# Minibinder variants against a YgiT-type zinc finger protein from Paenibacillaceae

Target sequence: MRKHCHCGQMMNLGFRVVIFEGIYEINRVPIYECEDCSYYEVLPEVKTDLTDMLAKLKRERAEERIDFTERNELADLIFGIYRQWNRMETSSFEALLERQCEERINLLLDLFGCAKNLGDTAWMDDISQRLAQLSKFIKNRQLS

Starting binder sequence: QSPKAILVATFEELFSGGPLSKEGRKEVFKTFLKVVEELEKMEEREDIGDLTNDNPNIQILPQ

Here is the predicted structure of the unmutated complex.
């Protein structure tokens, strides 16, 4: 996955540590990095979710060291692909991510049915949040 | 009613007819996406600034 930088060059996907207000250490955050101008930005697809998480950490004075891939379904899928990424000519990062997102969504919907049958409202709530995290990537790709 | 409760209630209603086919799951997820969009418009968010290395409250560490 790649994106244009404001300097005109390409930015590449990477995973970095984000420090918020000098206190909160968030590991394995997906970012775009421009090697030419040293500009870093968090992937737009997870930006809202990370913003909400940081605001909650500050408000609640919660734990100060977090692995973002454990808190965000989309980040987890992207990191899994990134770790094993082989630049094969027959597949693209985005195509593989779309397939894995569909598989993860189907799994989460099956688990929601199980949680509903058990009456486990806390689990249902957790699954709904995980599904919402995947929504930013697939919203316009699979609904048409 | 909280955004979380609305999301859970939406899924409970969509599953009220029992297990879904693959196509039914896609339709349920489309409805879910619309509900999430509407809830995001209603939700007030604390502004912590852009998530870039230009924001003084954010440090993105190099390798």
């Amino acid at each position: 996955m790649r994106k244009h930088c404001h300097c005109g060059q390409m930015m590449n996907l990477g995973f970095r540590v984000v420090i918020f207000e000098g206190i909160y250490e968030i590991n394995r955050v997906p970012i775009y990095e421009c090697e030419d101008c040293s500009y870093y930005e968090v992937l737009p697809e997870v930006k809202t979710d990370l913003t909400d998480m940081l605001a909650k950490l500050k408000r609640e004075r919660a734990e100060e060291r977090i692995d973002f891939t454990e808190r965000n379904e989309l980040a987890d899928l992207i990191f899994g692909i990134y770790r094993q990424w082989n630049r094969m000519e027959t597949s693209s990062f985005e195509a593989l991510l779309e397939r894995q997102c569909e598989e993860r969504i189907n799994l989460l919907l099956d688990l929601f049915g199980c949680a509903k049958n058990l009456g486990d409202t806390a689990w249902m709530d957790d699954i709904s949040q995980r599904l919402a995290q995947l929504s930013k990537f697939i919203k316009n790709r699979q609904l048409s | 009613q909280s955004p979380k409760a609305i999301l859970v209630a939406t899924f409970e209603e969509l599953f009220s007819g029992g297990p879904l086919s693959k196509e039914g799951r896609k339709e349920v997820f489309k409805t879910f996406l619309k509900v999430v969009e509407e809830l995001e418009k209603m939700e007030e968010r604390e502004d912590i600034g852009d998530l870039t290395n230009d924001n003084p409250n954010i440090q993105i560490l190099p390798q």

All structures and binding outcomes here were predicted by computation, and none was measured experimentally.

1. The first design changed binder Val36 to Trp, Leu51 to Asn and Gln59 to Val. Val36 had grazed target Ala132, Leu51 had rested against target Val42, Lys47 and Leu50, and Gln59 had shared a backbone hydrogen bond with target Ile19. The combination was predicted to be deleterious and was dropped. No reliable bound arrangement emerged; losing the nonpolar leucine may have mattered, but the mutations were not separated.

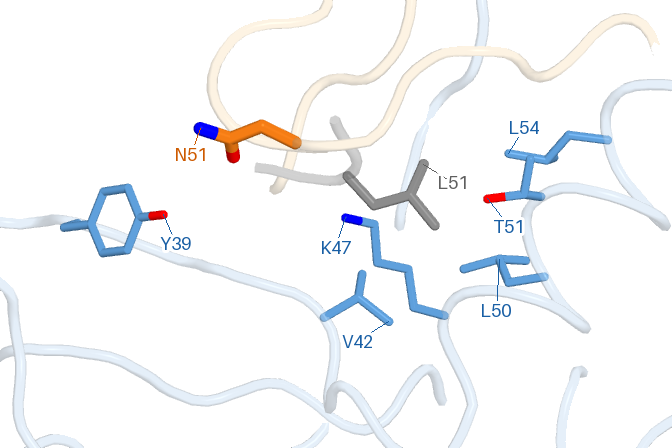
Leu51 to Asn, overlaid on the parent's pose near target Val42, Lys47 and Leu50, with the old side chain gray, the new one orange and target residues blue. The close-ups each come from a single predicted structure, whose polar contacts are dashed; some don't hold up in repeat predictions, and the text doesn't count them.

2. Binder Asn57, a loop residue with a backbone hydrogen bond to target Glu21, was mutated to Arg. This was predicted to be beneficial, and the design became the parent sequence. Arg57 kept the backbone bond, reached target Phe20 and formed a salt bridge with Glu21, which probably outweighed its proximity to positively charged target Lys58.

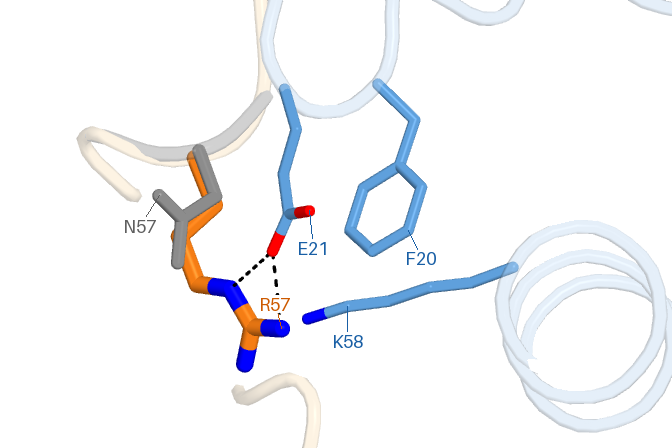
Asn57 to Arg, with target Phe20, Glu21 and Lys58.

3. Arg57 to Gln replaced the binder's salt-bridge partner for target Glu21. The prediction was deleterious, so Arg stayed. Gln still touched target Phe20 and hydrogen-bonded to Glu21, suggesting that a neutral polar contact was worth less here than a charge pair.

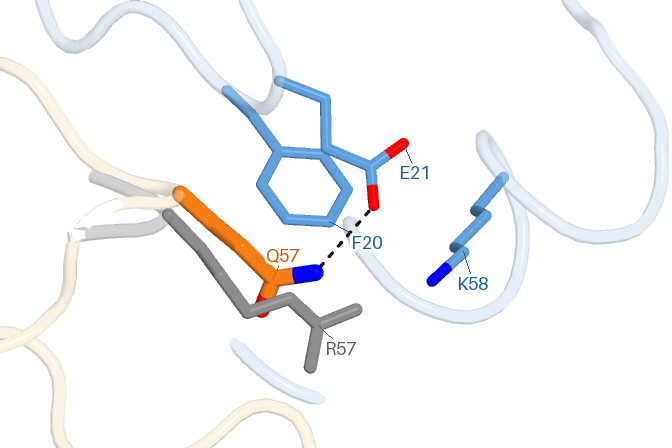
Arg57 to Gln, with target Phe20, Glu21 and Lys58.

4. In the binder's first helix, Phe15 to Val removed a ring lying against target Leu109, Phe112, Gly113 and Lys116. Predicted to be neutral, the mutation was not kept. Val touched only target Phe112, which binder Glu12 now also reached, so the ring's broad coverage seemed dispensable.

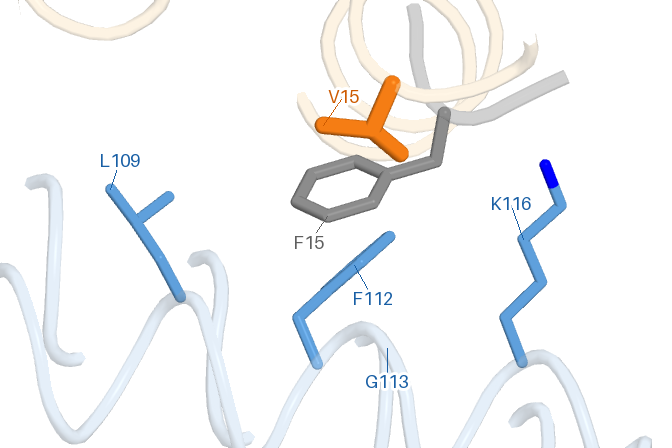
Phe15 to Val, beside target Leu109, Phe112, Gly113 and Lys116.

5. This design combined Phe29 to Ala, Asn53 to Asp and Arg57 to Pro. On the target, Phe29 had contacted Ile105, Leu131 and Ile138, Asn53 had hydrogen-bonded to the backbone of Ser38 and Tyr40, and Arg57 had paired with Glu21. The set was predicted to be strongly deleterious and was discarded. The binder could not be placed with confidence. Any of the changes could have contributed: Ala sheds nonpolar surface, the Asp side chain lacks a hydrogen-bond donor, and Pro has neither charge nor backbone NH.

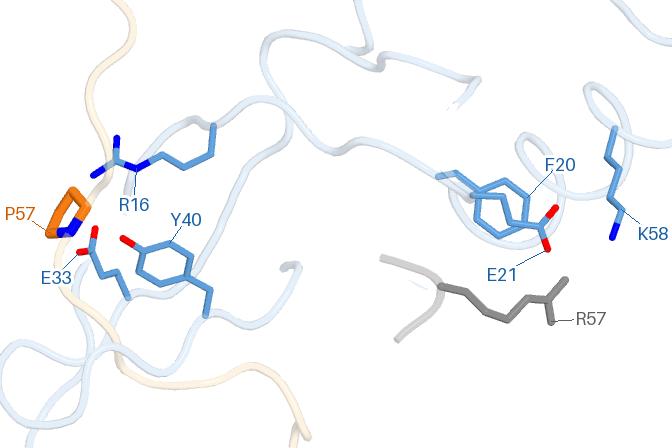
Arg57 to Pro, overlaid on the parent's pose near target Phe20, Glu21 and Lys58.

6. Ile58 to Val shortened a binder strand residue that sat against target Val18 and Phe20. The effect was predicted to be deleterious, and Ile was retained. Val only skimmed that surface, and binder Ile60 lost touch with target Ile31, so the extra carbon probably helped seat the strand.

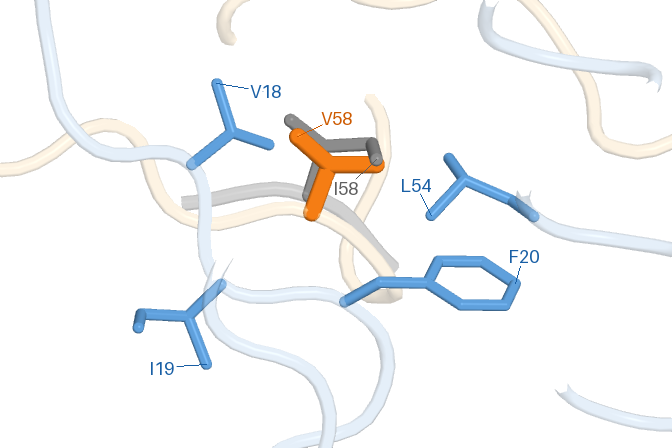
Ile58 to Val, with target Val18, Ile19 and Phe20.

7. Phe11, which met target Leu109, Phe112, Ser128 and Leu131 from the binder's first helix, was mutated to Leu. The change was predicted to be strongly beneficial and entered the parent sequence. Leu kept these contacts except Leu109, while binder Glu12 gained target Phe112 and binder Phe29 gained target Ser135. The smaller side chain may have let the helices settle better, though the contacts hardly explained so large a gain.

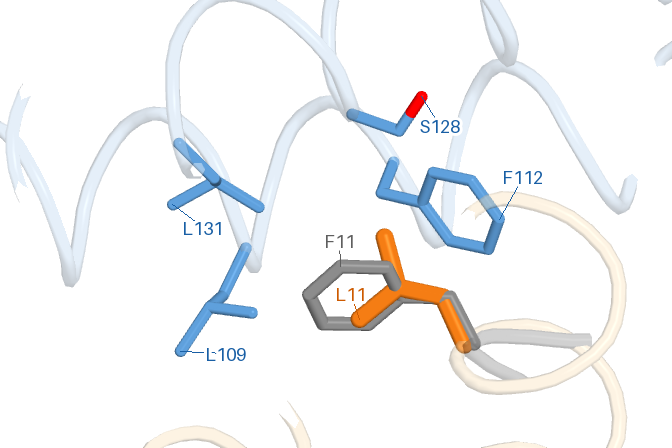
Phe11 to Leu, among target Leu109, Phe112, Ser128 and Leu131.

8. In the binder's second helix, Leu33 to Ala trimmed a side chain resting on target Ser135. Predicted to be beneficial, it was carried forward. Ala only brushed Ser135, and binder Lys26 gained a salt bridge with target Glu102. Less bulk perhaps allowed the helix to lie more favorably.

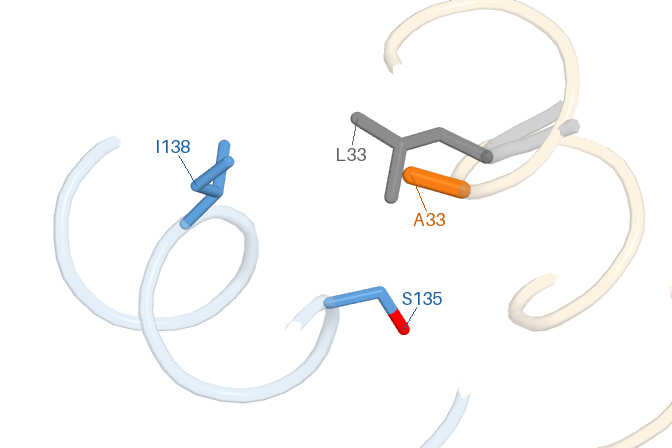
Leu33 to Ala, with target Ser135 and Ile138.

9. Lys4 to Glu reversed a binder charge that touched target Gln129 and lay near target Lys56. The predicted effect was neutral, leaving the parent sequence unchanged. Glu kept the Gln129 contact without the like-charge pairing. Binder Leu7 gained contacts as Val8 lost them, possibly an even trade.

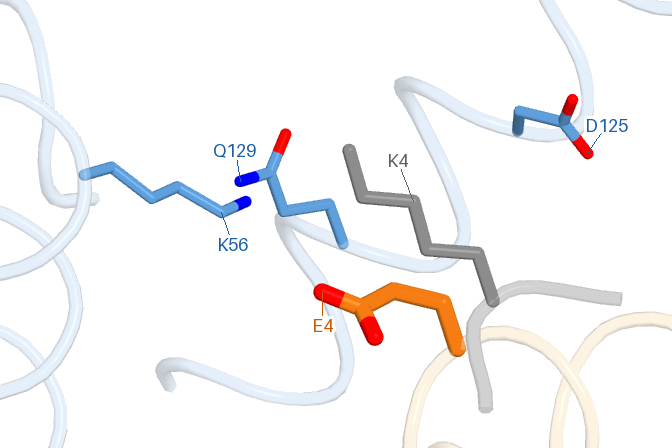
Lys4 to Glu, with target Lys56, Asp125 and Gln129.

10. Binder Leu51, the loop residue nestled against target Val42, Lys47 and Leu50, was changed to Met. This was predicted to be neutral, and Leu stayed. Met preserved those contacts and the backbone bond to Val42 while reaching target Leu54, so either nonpolar side chain apparently sufficed.

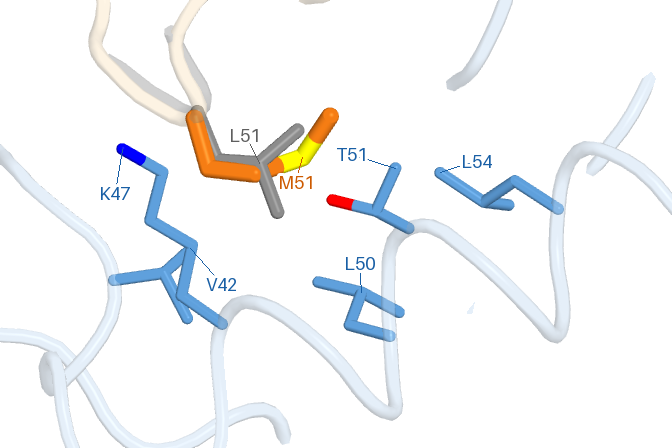
Leu51 to Met, among target Val42, Lys47, Leu50 and Leu54.

11. Arg57 to Val altered the binder residue that lay on target Phe20 and paired with target Glu21. The design was set aside because the mutation was predicted to be deleterious. Val retained the packing and backbone bond but no salt bridge, again pointing to the value of the charge.

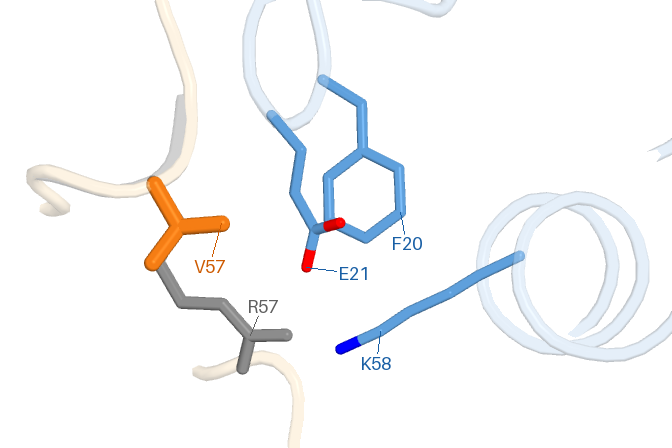
Arg57 to Val, with target Phe20, Glu21 and Lys58.

12. Thr52, a binder loop residue contacting target Tyr39 and Glu41, was mutated to Ile. The prediction was strongly deleterious, and Thr remained. Ile touched target Val42 instead, and contacts along the binder's first helix shifted too. A larger side chain without a hydroxyl may have fitted this partly polar site poorly.

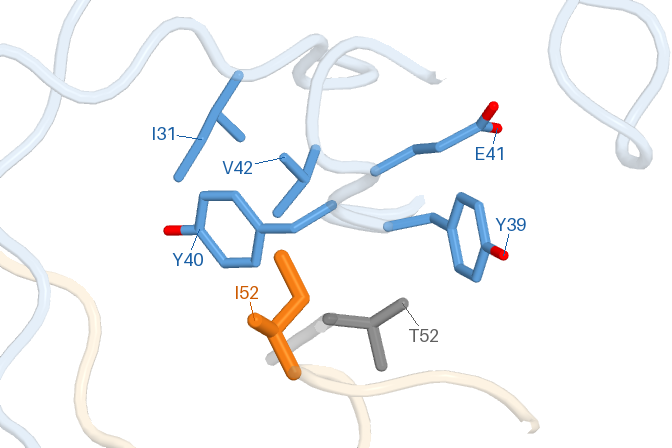
Thr52 to Ile, beside target Tyr39, Glu41 and Val42.

13. Glu46 to Asp shortened a binder loop residue that touched target Ala55 and formed a salt bridge with target Lys58. It was predicted to be neutral and was not adopted. Asp stayed on Ala55 and paired with target Arg59, apparently an equivalent partner.

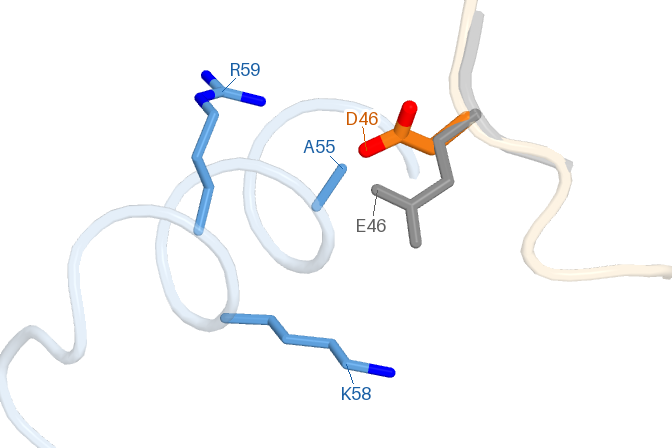
Glu46 to Asp, with target Ala55, Lys58 and Arg59.

14. Leu51 to Lys put a charge where the binder met target Val42, Lys47 and Leu50. Predicted to be strongly deleterious, it was rejected. Lys found no stable contact, and neighboring Thr52 lost target Tyr39 and Glu41. A positive charge in a nonpolar site beside target Lys47 probably dislodged the loop.

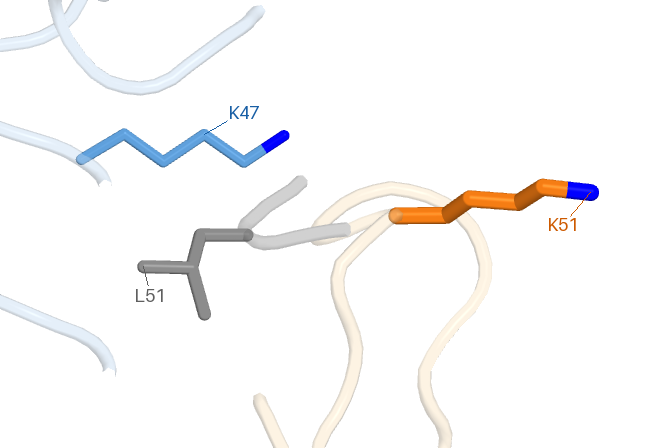
Leu51 to Lys near target Lys47, with the parent binder overlaid on the new pose.

15. Lys4 to Arg, Leu11 to Arg and Lys26 to Glu were made together in the binder. Lys4 had touched target Gln129, Leu11 had fitted against target Phe112, Ser128 and Leu131, and Lys26 had paired with target Glu102. The result was predicted to be strongly deleterious, so the parent sequence stood. Both arginines formed salt bridges with target Asp125, but Arg11 lost Leu131 and Glu26 had no lasting partner. Charge in a nonpolar patch and the broken Glu102 pair were both plausible causes.

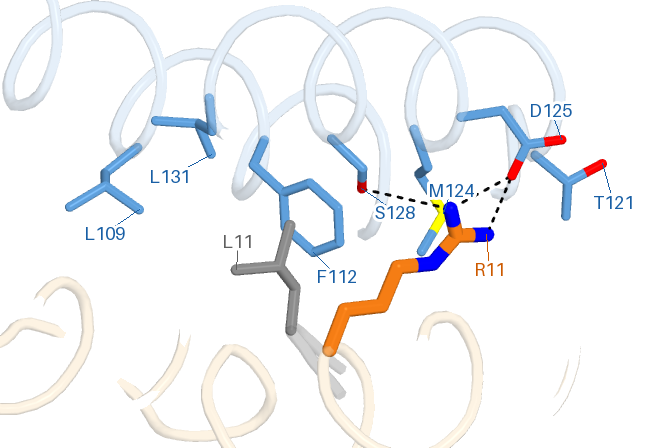
Leu11 to Arg, among target Phe112, Met124, Asp125, Ser128 and Leu131.

16. Another design combined binder Phe15 to Met, Phe29 to Ile and Glu43 to Gln. Phe15 had covered target Leu109, Phe112 and Gly113; Phe29 had contacted target Ile105, Leu131, Leu134, Ser135 and Ile138; and Glu43 had sat near target Asp52. Together they were predicted to be beneficial, and all joined the parent sequence. Met15 kept target Leu109 and Phe112, Ile29 kept target Ile105 and Ile138, and Gln43 made no persistent contact. Reduced bulk or relief of charge repulsion may have helped, but no single mutation could be credited.

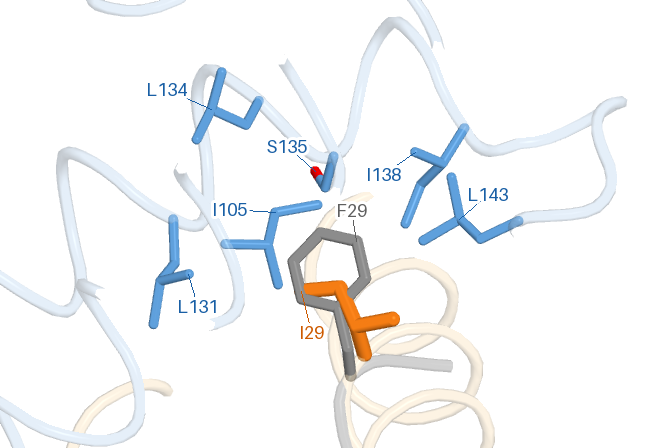
Phe29 to Ile, among target Ile105, Leu131, Ser135 and Ile138.

17. Lys4 to Glu was tried in this new parent sequence, where binder Lys4 still touched target Gln129 near target Lys56. It was predicted to be neutral and was left out. Glu only grazed target Asp125 and Gln129, suggesting that the charge here mattered little.

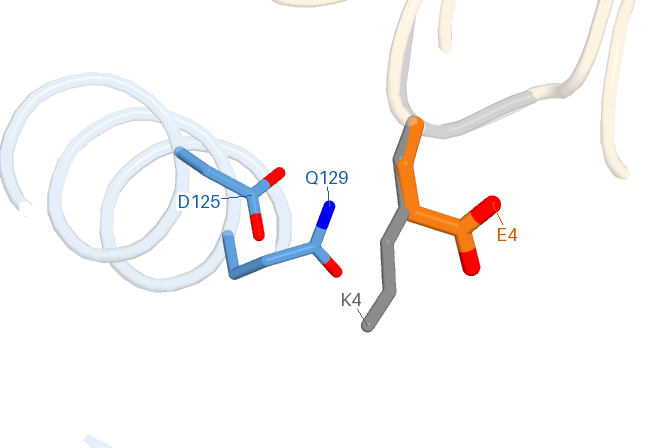
Lys4 to Glu, with target Asp125 and Gln129.

18. Binder Met15, lying against target Leu109 and Phe112, was mutated to Leu. The prediction was neutral, and Met was kept. Leu made the same contacts, consistent with a site tolerant of various nonpolar side chains.

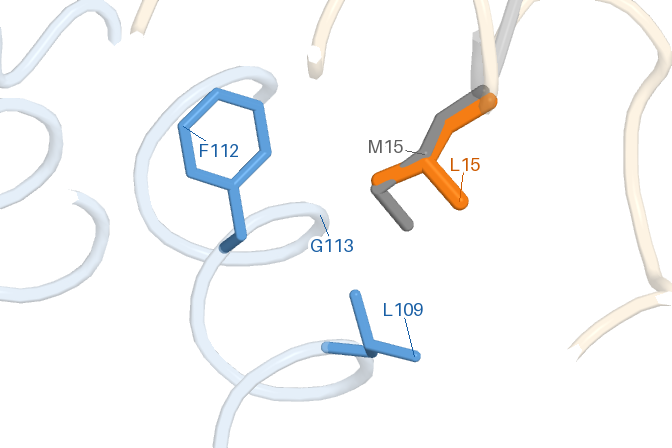
Met15 to Leu, beside target Leu109, Phe112 and Gly113.

Design 16 was the best overall, and was predicted to be far better than the start. It carried Phe11 to Leu, Phe15 to Met, Phe29 to Ile, Leu33 to Ala, Glu43 to Gln and Asn57 to Arg.

Final binder sequence: QSPKAILVATLEELMSGGPLSKEGRKEVIKTFAKVVEELEKMQEREDIGDLTNDNPRIQILPQ

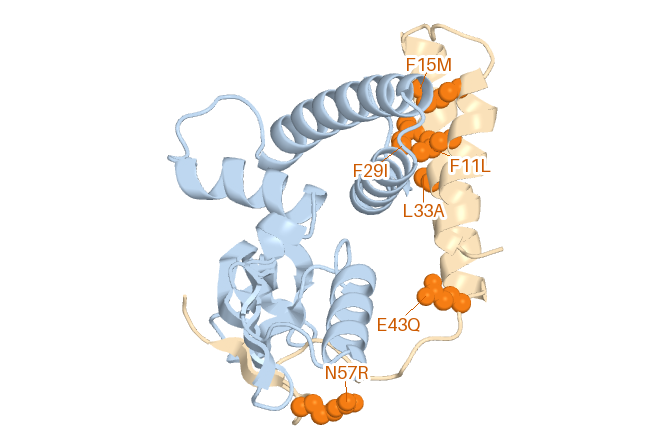
The final complex, with the target pale blue, the binder pale orange and side chains that differ from the start as orange spheres.

On the target's helical face, the predictions favored modest nonpolar side chains: Leu over Phe at binder position 11, against target Phe112 and Leu131, and Ala over Leu at 33, opposite target Ser135. Binder position 15 accepted several nonpolar residues, while Ile29 was supported only in combination.

In the binder's loop and strand, which made backbone hydrogen bonds to the target's strands, the predictions favored Leu or Met at 51, Thr at 52, Arg at 57 to pair with target Glu21, and Ile at 58 against target Val18 and Phe20. They argued for avoiding Lys at binder position 51, Ile at 52, an uncharged residue at 57 and a shorter side chain at 58.